Q: A tryptophan sits on one of the target's strands, with a second just two positions along. What is this protein, and what is the binder?

A: The target is a DUF551 domain-containing protein from Stenotrophomonas, possibly just one domain of it. The binder is a nanobody, numbered sequentially along its chain. All structures and outcomes here come from computational prediction, not measurement.

Q: Take this as the target: MSKESIEQRARELLAECARKIGQPEYAYHVGCGGDLDLEDQALIETLMVALTPQWQPIESAPKGQEVLVWRTDQGVFIAMIATPDMVMSESDIEECCLPEDFEEWYCEAWGWLEDDLRPTRWMPKPAEPEAV

And this as the first parent sequence: QVQLQESGGGLVQAGGSLRLSCAASGTTDGINEMGWYRQAPGKERELVAGINRDGETLYADSVKSRFTISRDNAKNTVYLQMNSLKPEDTAVYYCAAKRKHIPGGTYWGQGTQVTVSS

Computed backbone of the complex, before any changes:
Amino acid sequence: MSKESIEQRARELLAECARKIGQPEYAYHVGCGGDLDLEDQALIETLMVALTPQWQPIESAPKGQEVLVWRTDQGVFIAMIATPDMVMSESDIEECCLPEDFEEWYCEAWGWLEDDLRPTRWMPKPAEPEAV
Amino acid sequence: QVQLQESGGGLVQAGGSLRLSCAASGTTDGINEMGWYRQAPGKERELVAGINRDGETLYADSVKSRFTISRDNAKNTVYLQMNSLKPEDTAVYYCAAKRKHIPGGTYWGQGTQVTVSS
């Protein structure tokens, strides 16, 4: 999503607000890319931050909880930093000579994500929708 | 104790196609991931494509839309259809297989050379 596309989305939200309070001429002005005063420019910039995906460097990801992750060849998927006892059977753990402190990215579809399979960005999972 | 047998490599002109095959034999229970890596001279081995038991696929950006990975579950065989080949695709291609729950345990084939001439 380009910065220009995010700005247009923010302008559309502001235009919708303007229509709701009975200012259709201003809504048209904002939605068509018109000049904004300082207050509305600050509002647009704030809306743009809220609309920008908040992907974070993978090094800051929490352990032991499922998060959204990204890798350029896979796109977005769910994974967590796991330990062997979370996902391996006791017999498999006994057969492997893993370090006691072993941990690595794990996902249901692909298992352990080592080497080139490691995700490079993460973000929290969104809240589940409320029942209607 | 998994053996991977690759086939289908060779020399091809730019714009041409090749189809690689890799059959797994031996103790194949629990294998989830199969795929292809490649290594060009002087470069590190890199992922090309992967596929799991459920049919979900991965592709390196450099091969997306040109390569297609597929799997015959009954034969424990994975295929890589390589179309629109470029000289940059020249490499030794290695088949790989992993069990889902075992870290670090990748089985490798011997490699097959793919050479794309301009």
């Amino acid at each position: 999503m380009s910065k220009e596309s995010i700005e247009q989305r923010a302008r559309e939200l502001l235009a919708e607000c303007a229509r709701k309070i009975g200012q259709p001429e201003y809504a048209y002005h904002v939605g068509c890319g018109g000049d904004l005063d300082l207050e509305d420019q600050a509002l647009i910039e704030t809306l743009m931050v809220a609309l920008t995906p908040q992907w974070q460097p993978i090094e800051s990801a929490p352990k032991g909880q499922e998060v959204l992750v990204w890798r350029t060849d896979q796109g977005v998927f769910i994974a967590m930093i796991a330990t062997p006892d979370m996902v391996m059977s006791e017999s498999d753990i006994e057969e492997c000579c893993l370090p006691e402190d072993f941990e690595e990215w794990y996902c249901e579809a692909w298992g352990w994500l080592e080497d080139d399979l490691r995700p490079t960005r993460w973000m929290p999972k969104p809240a589940e929708p409320e029942a209607v | 104790q998994v053996q991977l047998q690759e086939s289908g490599g060779g020399l091809v002109q730019a714009g041409g196609s090749l189809r690689l095959s890799c059959a797994a034999s031996g103790t194949t229970d629990g294998i989830n991931e199969m795929g292809w890596y490649r290594q060009a001279p002087g470069k590190e081995r890199e992922l090309v494509a992967g596929i799991n038991r459920d049919g979900e696929t991965l592709y390196a950006d450099s091969v997306k839309s040109r390569f297609t990975i597929s799997r015959d579950n009954a034969k424990n065989t994975v295929y890589l259809q390589m179309n629109s080949l470029k000289p940059e695709d020249t490499a030794v291609y290695y088949c790989a297989a992993k069990r889902k729950h075992i870290p670090g345990g990748t089985y490798w084939g011997q490699g097959t050379q793919v050479t794309v001439s301009s």

Should I expect changing the binder's K to S at position 100 and G to Y at 104 to boost binding?

A: No, expect about the same. The parent sequence has no reliable pose. Here, CDR3's S100 pairs backbones with target W112, and Y104 rests on target L98, F102 and E114, but these contacts bring no predicted gain.

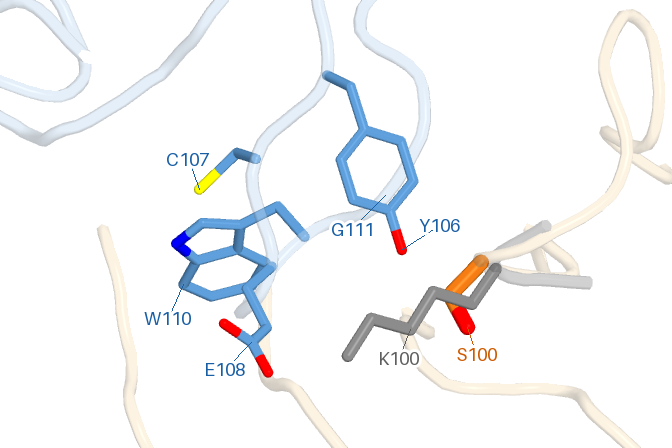
K to S at position 100 near target E108 and W110, with the old side chain gray, the new orange and the target blue. In every panel, a dashed line is a polar contact in that particular model; the discussion ignores those that don't recur across predictions.

Q: What would you expect from I to L at position 51 and I to A at 102?

A: Weaker binding, likely. These CDR2 and CDR3 changes leave the pose uncertain, so contacts cannot explain the decline.

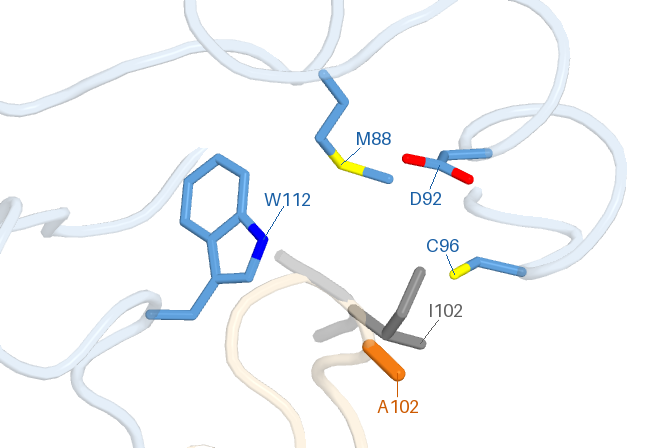
I to A at position 102, near target D92 and C96.

Q: Is binding gained or reduced with Y to V at position 59 and G to S at 104?

A: Neither, by prediction. With a smaller CDR2 side chain and a hydroxyl in CDR3, the binder still has no dependable placement.

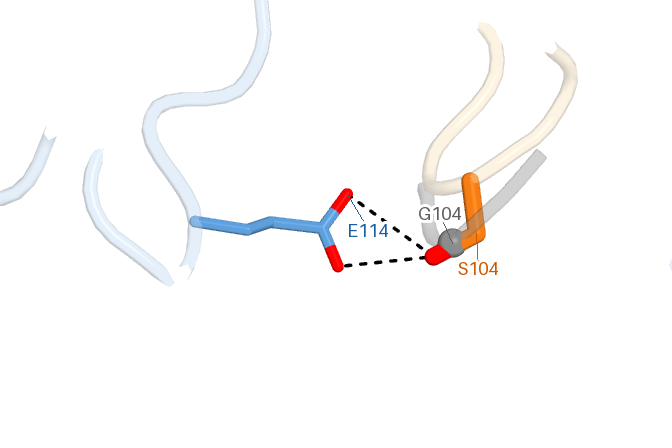
G to S at position 104, near target E114.

Q: Should I expect I to T at position 51 and Y to D at 59 to help?

A: No, expect little difference. CDR2 becomes more polar, and the pose remains unresolved.

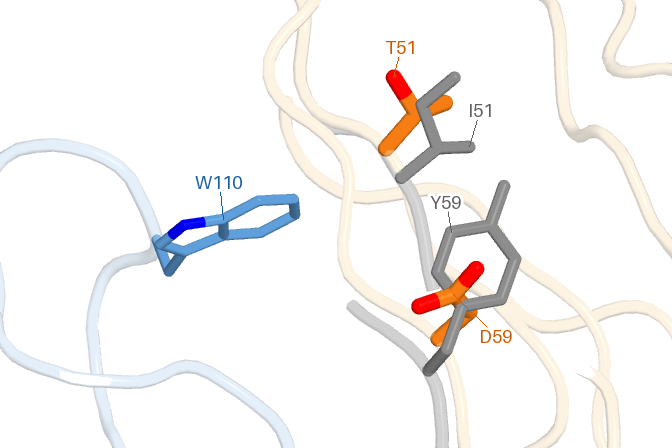
I to T at position 51 and Y to D at 59, with target W110.

Q: What would you expect from P to L at position 103 and G to P at 104?

A: Probably weaker binding. Shifting the proline may constrain CDR3 differently, but there are no trustworthy contacts to check.

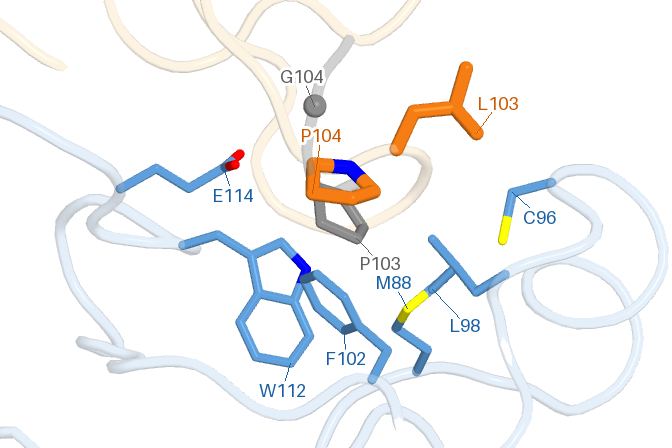
P to L at position 103 and G to P at 104, near target F102 and W112.

Q: Is binding gained or reduced with E to R at position 33 and E to I at 56?

A: A large gain is predicted, and this design becomes the parent sequence. A clear pose emerges: CDR1's R33 lies against target W110 and L117 and forms a salt bridge with D116. CDR2's I56 grazes target Q74, A109 and W110. Removing two negative charges plausibly suits this acidic target, though neither change is isolated.

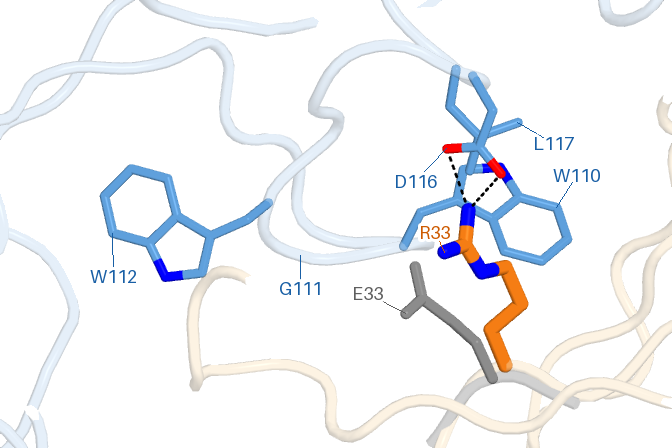
E to R at position 33, near target W110, D116 and L117.

Q: Should I expect K to I at position 100 and P to V at 103 to boost binding?

A: No, expect a steep decline. In the parent sequence, K100 makes a salt bridge and hydrogen bond with target E108 and pairs backbones with W112. P103 nestles among target M88, L98, F102 and W112. Without that charge and that rigid ring, the pose becomes uncertain.

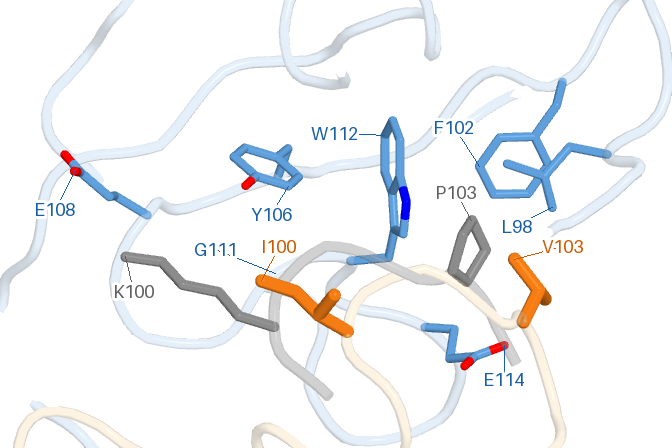
K to I at position 100 and P to V at 103, near target E108 and W112.

Q: What would you expect from N to S at position 32 and K to R at 100?

A: Much weaker binding, likely, with no reliable pose. CDR1's N32 hydrogen-bonds to the backbone of target A109, which a shorter serine may not reach. Arginine keeps the charge but may fit less well beside target E108. Either could be responsible.

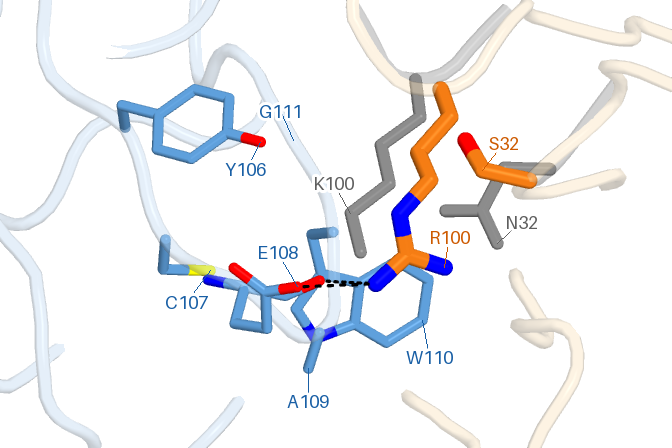
N to S at position 32 and K to R at 100, near target E108 and A109.

Q: Is binding gained or reduced with K to R at position 98 and G to R at 104?

A: Gained, in the prediction, so both carry forward. In CDR3, R98 keeps the lysine's salt bridge to target E114. R104 retains glycine's backbone hydrogen bond to E114 and adds contact with target P99 and F102. The extra packing and positive charge may both help.

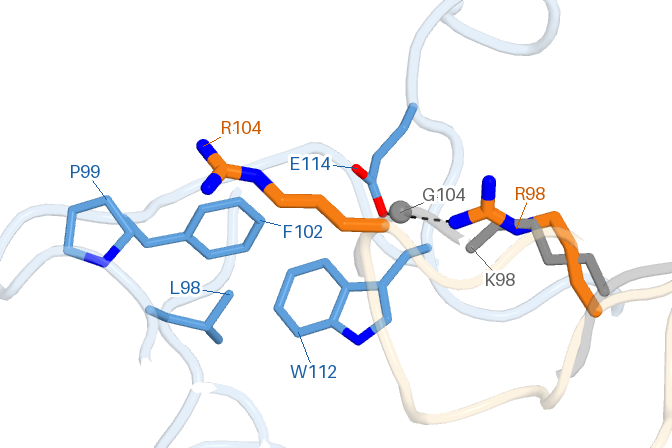
K to R at position 98 and G to R at 104, near target F102 and E114.

Q: Should I expect R to P at position 98 and R to W at 104 to help?

A: No, expect a large drop, with no dependable pose. Both arginines engage target E114 in the parent sequence. Proline cannot form the salt bridge and may distort the base of CDR3, while tryptophan may be too bulky.

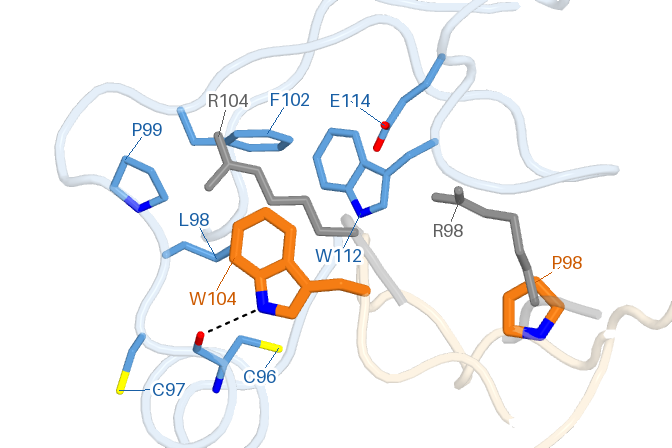
R to P at position 98 and R to W at 104, near target F102 and E114.

Q: What would you expect from I to M at position 51 and K to L at 100?

A: Weaker binding, probably. M51, like isoleucine, only brushes target W110. L100 leans on target W110 and G111, and binder I56 settles against W110, but lysine's bonds to target E108 and W112 disappear. The new packing seems a poor trade.

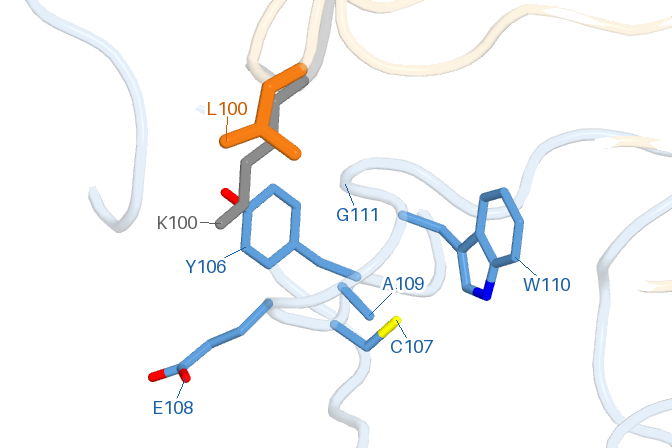
K to L at position 100, near target E108, W110 and G111.

Q: Is binding gained or reduced with I to S at position 51 and N to D at 52?

A: Sharply reduced, by prediction, and the pose turns unreliable. CDR2's N52 hydrogen-bonds to the backbone of target A109 and touches W110. Aspartate lacks its side-chain donor and adds negative charge. I51 hardly meets the target, but might support the loop.

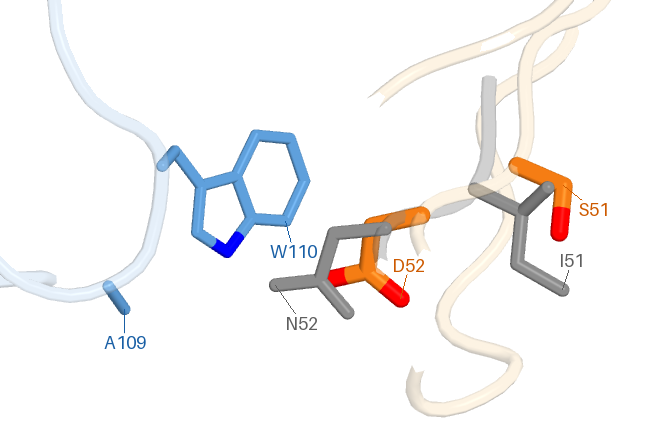
I to S at position 51 and N to D at 52, near target A109 and W110.

Q: Should I expect H to K at position 101 and G to L at 105 to boost binding?

A: Yes, a boost is likely, making this the parent sequence. In CDR3, K101 keeps the backbone hydrogen bond to target W112 but loses histidine's bond to Y106. Position 105 makes no lasting contact either way. The contacts do not explain the gain; charge or loop shape might.

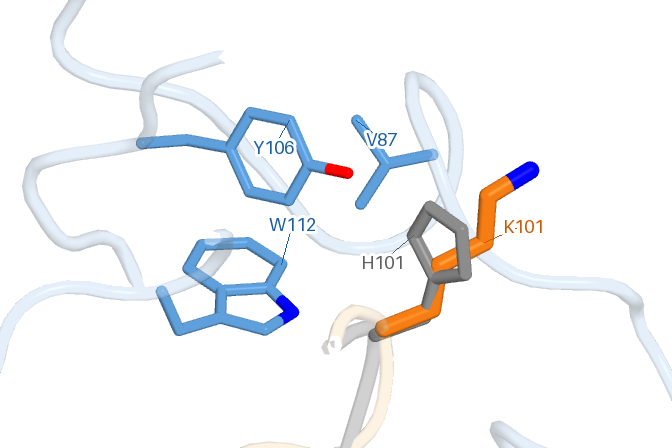
H to K at position 101, near target Y106 and W112.

Q: What would you expect from I to D at position 56 and R to G at 104?

A: Weaker binding, likely. I56 rests on target W110, whereas D56 only skims it and A109. G104 makes a backbone hydrogen bond to target E114 but gives up arginine's contact with F102. Both changes cost packing and make the binder more negative, which may explain the decline.

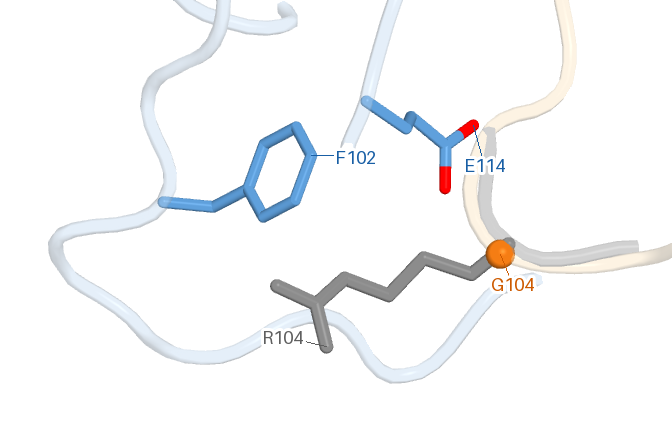
R to G at position 104, near target F102 and E114.

Q: Is binding gained or reduced with I to L at position 102 and P to A at 103?

A: A large reduction is predicted. L102 touches target D92 and C96, as isoleucine does. A103 keeps proline's contacts with target L98, F102 and W112 but loses M88, while binder R104 picks up target L98. So small a contact difference suggests that exact shape or loop rigidity matters.

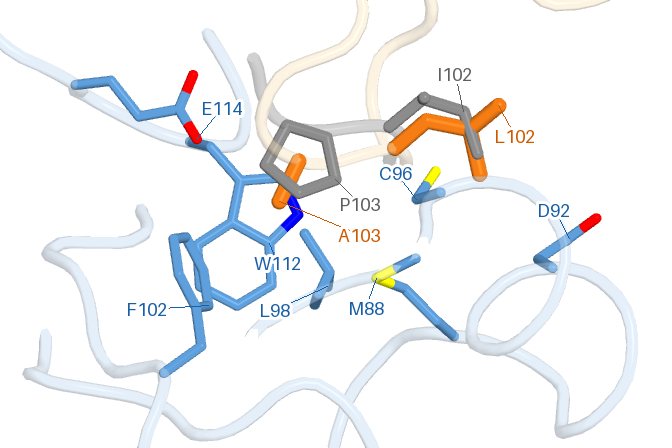
I to L at position 102 and P to A at 103, near target M88, C96 and W112.

Q: Should I expect N to M at position 32 and R to H at 98 to help?

A: No, expect a decline. M32 trades the hydrogen bond to target A109 for packing on A109 and W110. H98 loses the salt bridge to target E114, and binder R33 loses its own to D116. Binder K101 gains contact with target V87, apparently too little to compensate.

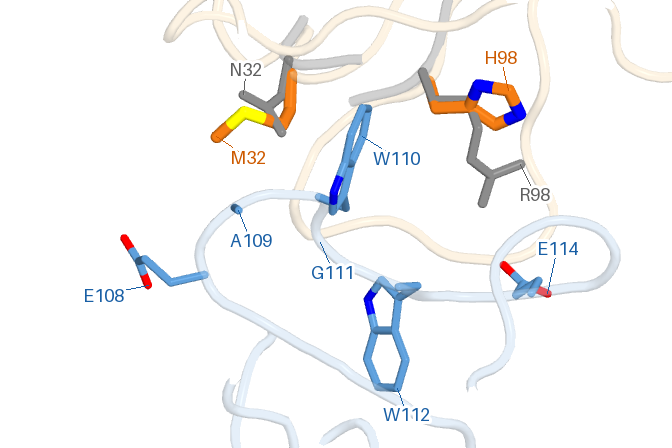
N to M at position 32 and R to H at 98, near target A109 and E114.

Q: What would you expect from I to V at position 56 and R to F at 104?

A: Probably weaker binding. The shorter V56 only grazes target W110 and Q74. F104 keeps contact with target F102, adds L98 and E114, and makes a backbone hydrogen bond to E114. Looser packing on W110 or the lost charge may outweigh those additions.

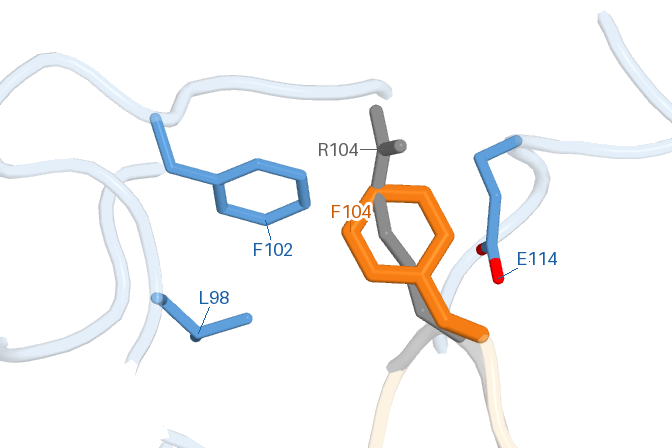
R to F at position 104, near target L98, F102 and E114.

Q: Which design is best overall?

A: The one carrying R33, I56, R98, K101, R104 and L105. Its interface is confidently modelled, and its predicted binding is far stronger than at the start.

Its sequence is: QVQLQESGGGLVQAGGSLRLSCAASGTTDGINRMGWYRQAPGKERELVAGINRDGITLYADSVKSRFTISRDNAKNTVYLQMNSLKPEDTAVYYCAARRKKIPRLTYWGQGTQVTVSS

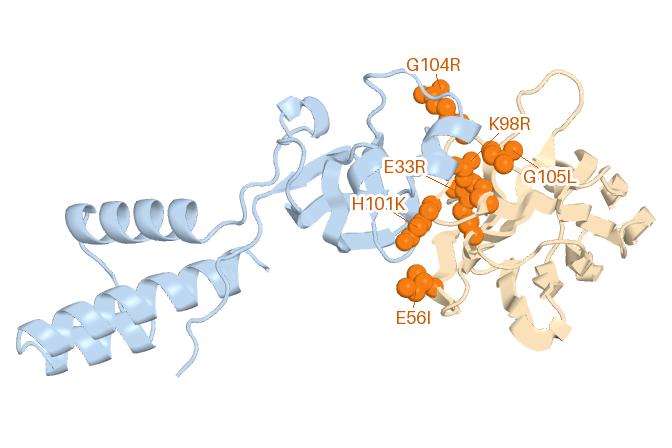
The final complex, with the target pale blue, the binder pale orange and the changed side chains as orange spheres.

Q: What does this target want from a binder?

A: The predictions favor positive side chains facing its acids: binder R33, R98 and K100 meet target D116, E114 and E108, respectively. They favor covering target W110 with binder R33, N52, I56 and L58, while N32 and N52 hydrogen-bond to the backbone of target A109 and framework Y37 bonds to D116.

In CDR3, binder positions 100 and 101 make backbone bonds to target W112. Binder I102 meets the helical target residues D92 and C96, P103 fits the hydrophobic patch beside target W112, and R104 rests on target F102.

Because the changes come in pairs, single-position preferences remain inferences. Still, the predictions argue against acids at binder positions 33, 52 and 56, against trading salt bridges for hydrophobic contact, and against assuming that conservative swaps at 100, 102 or 103 are harmless.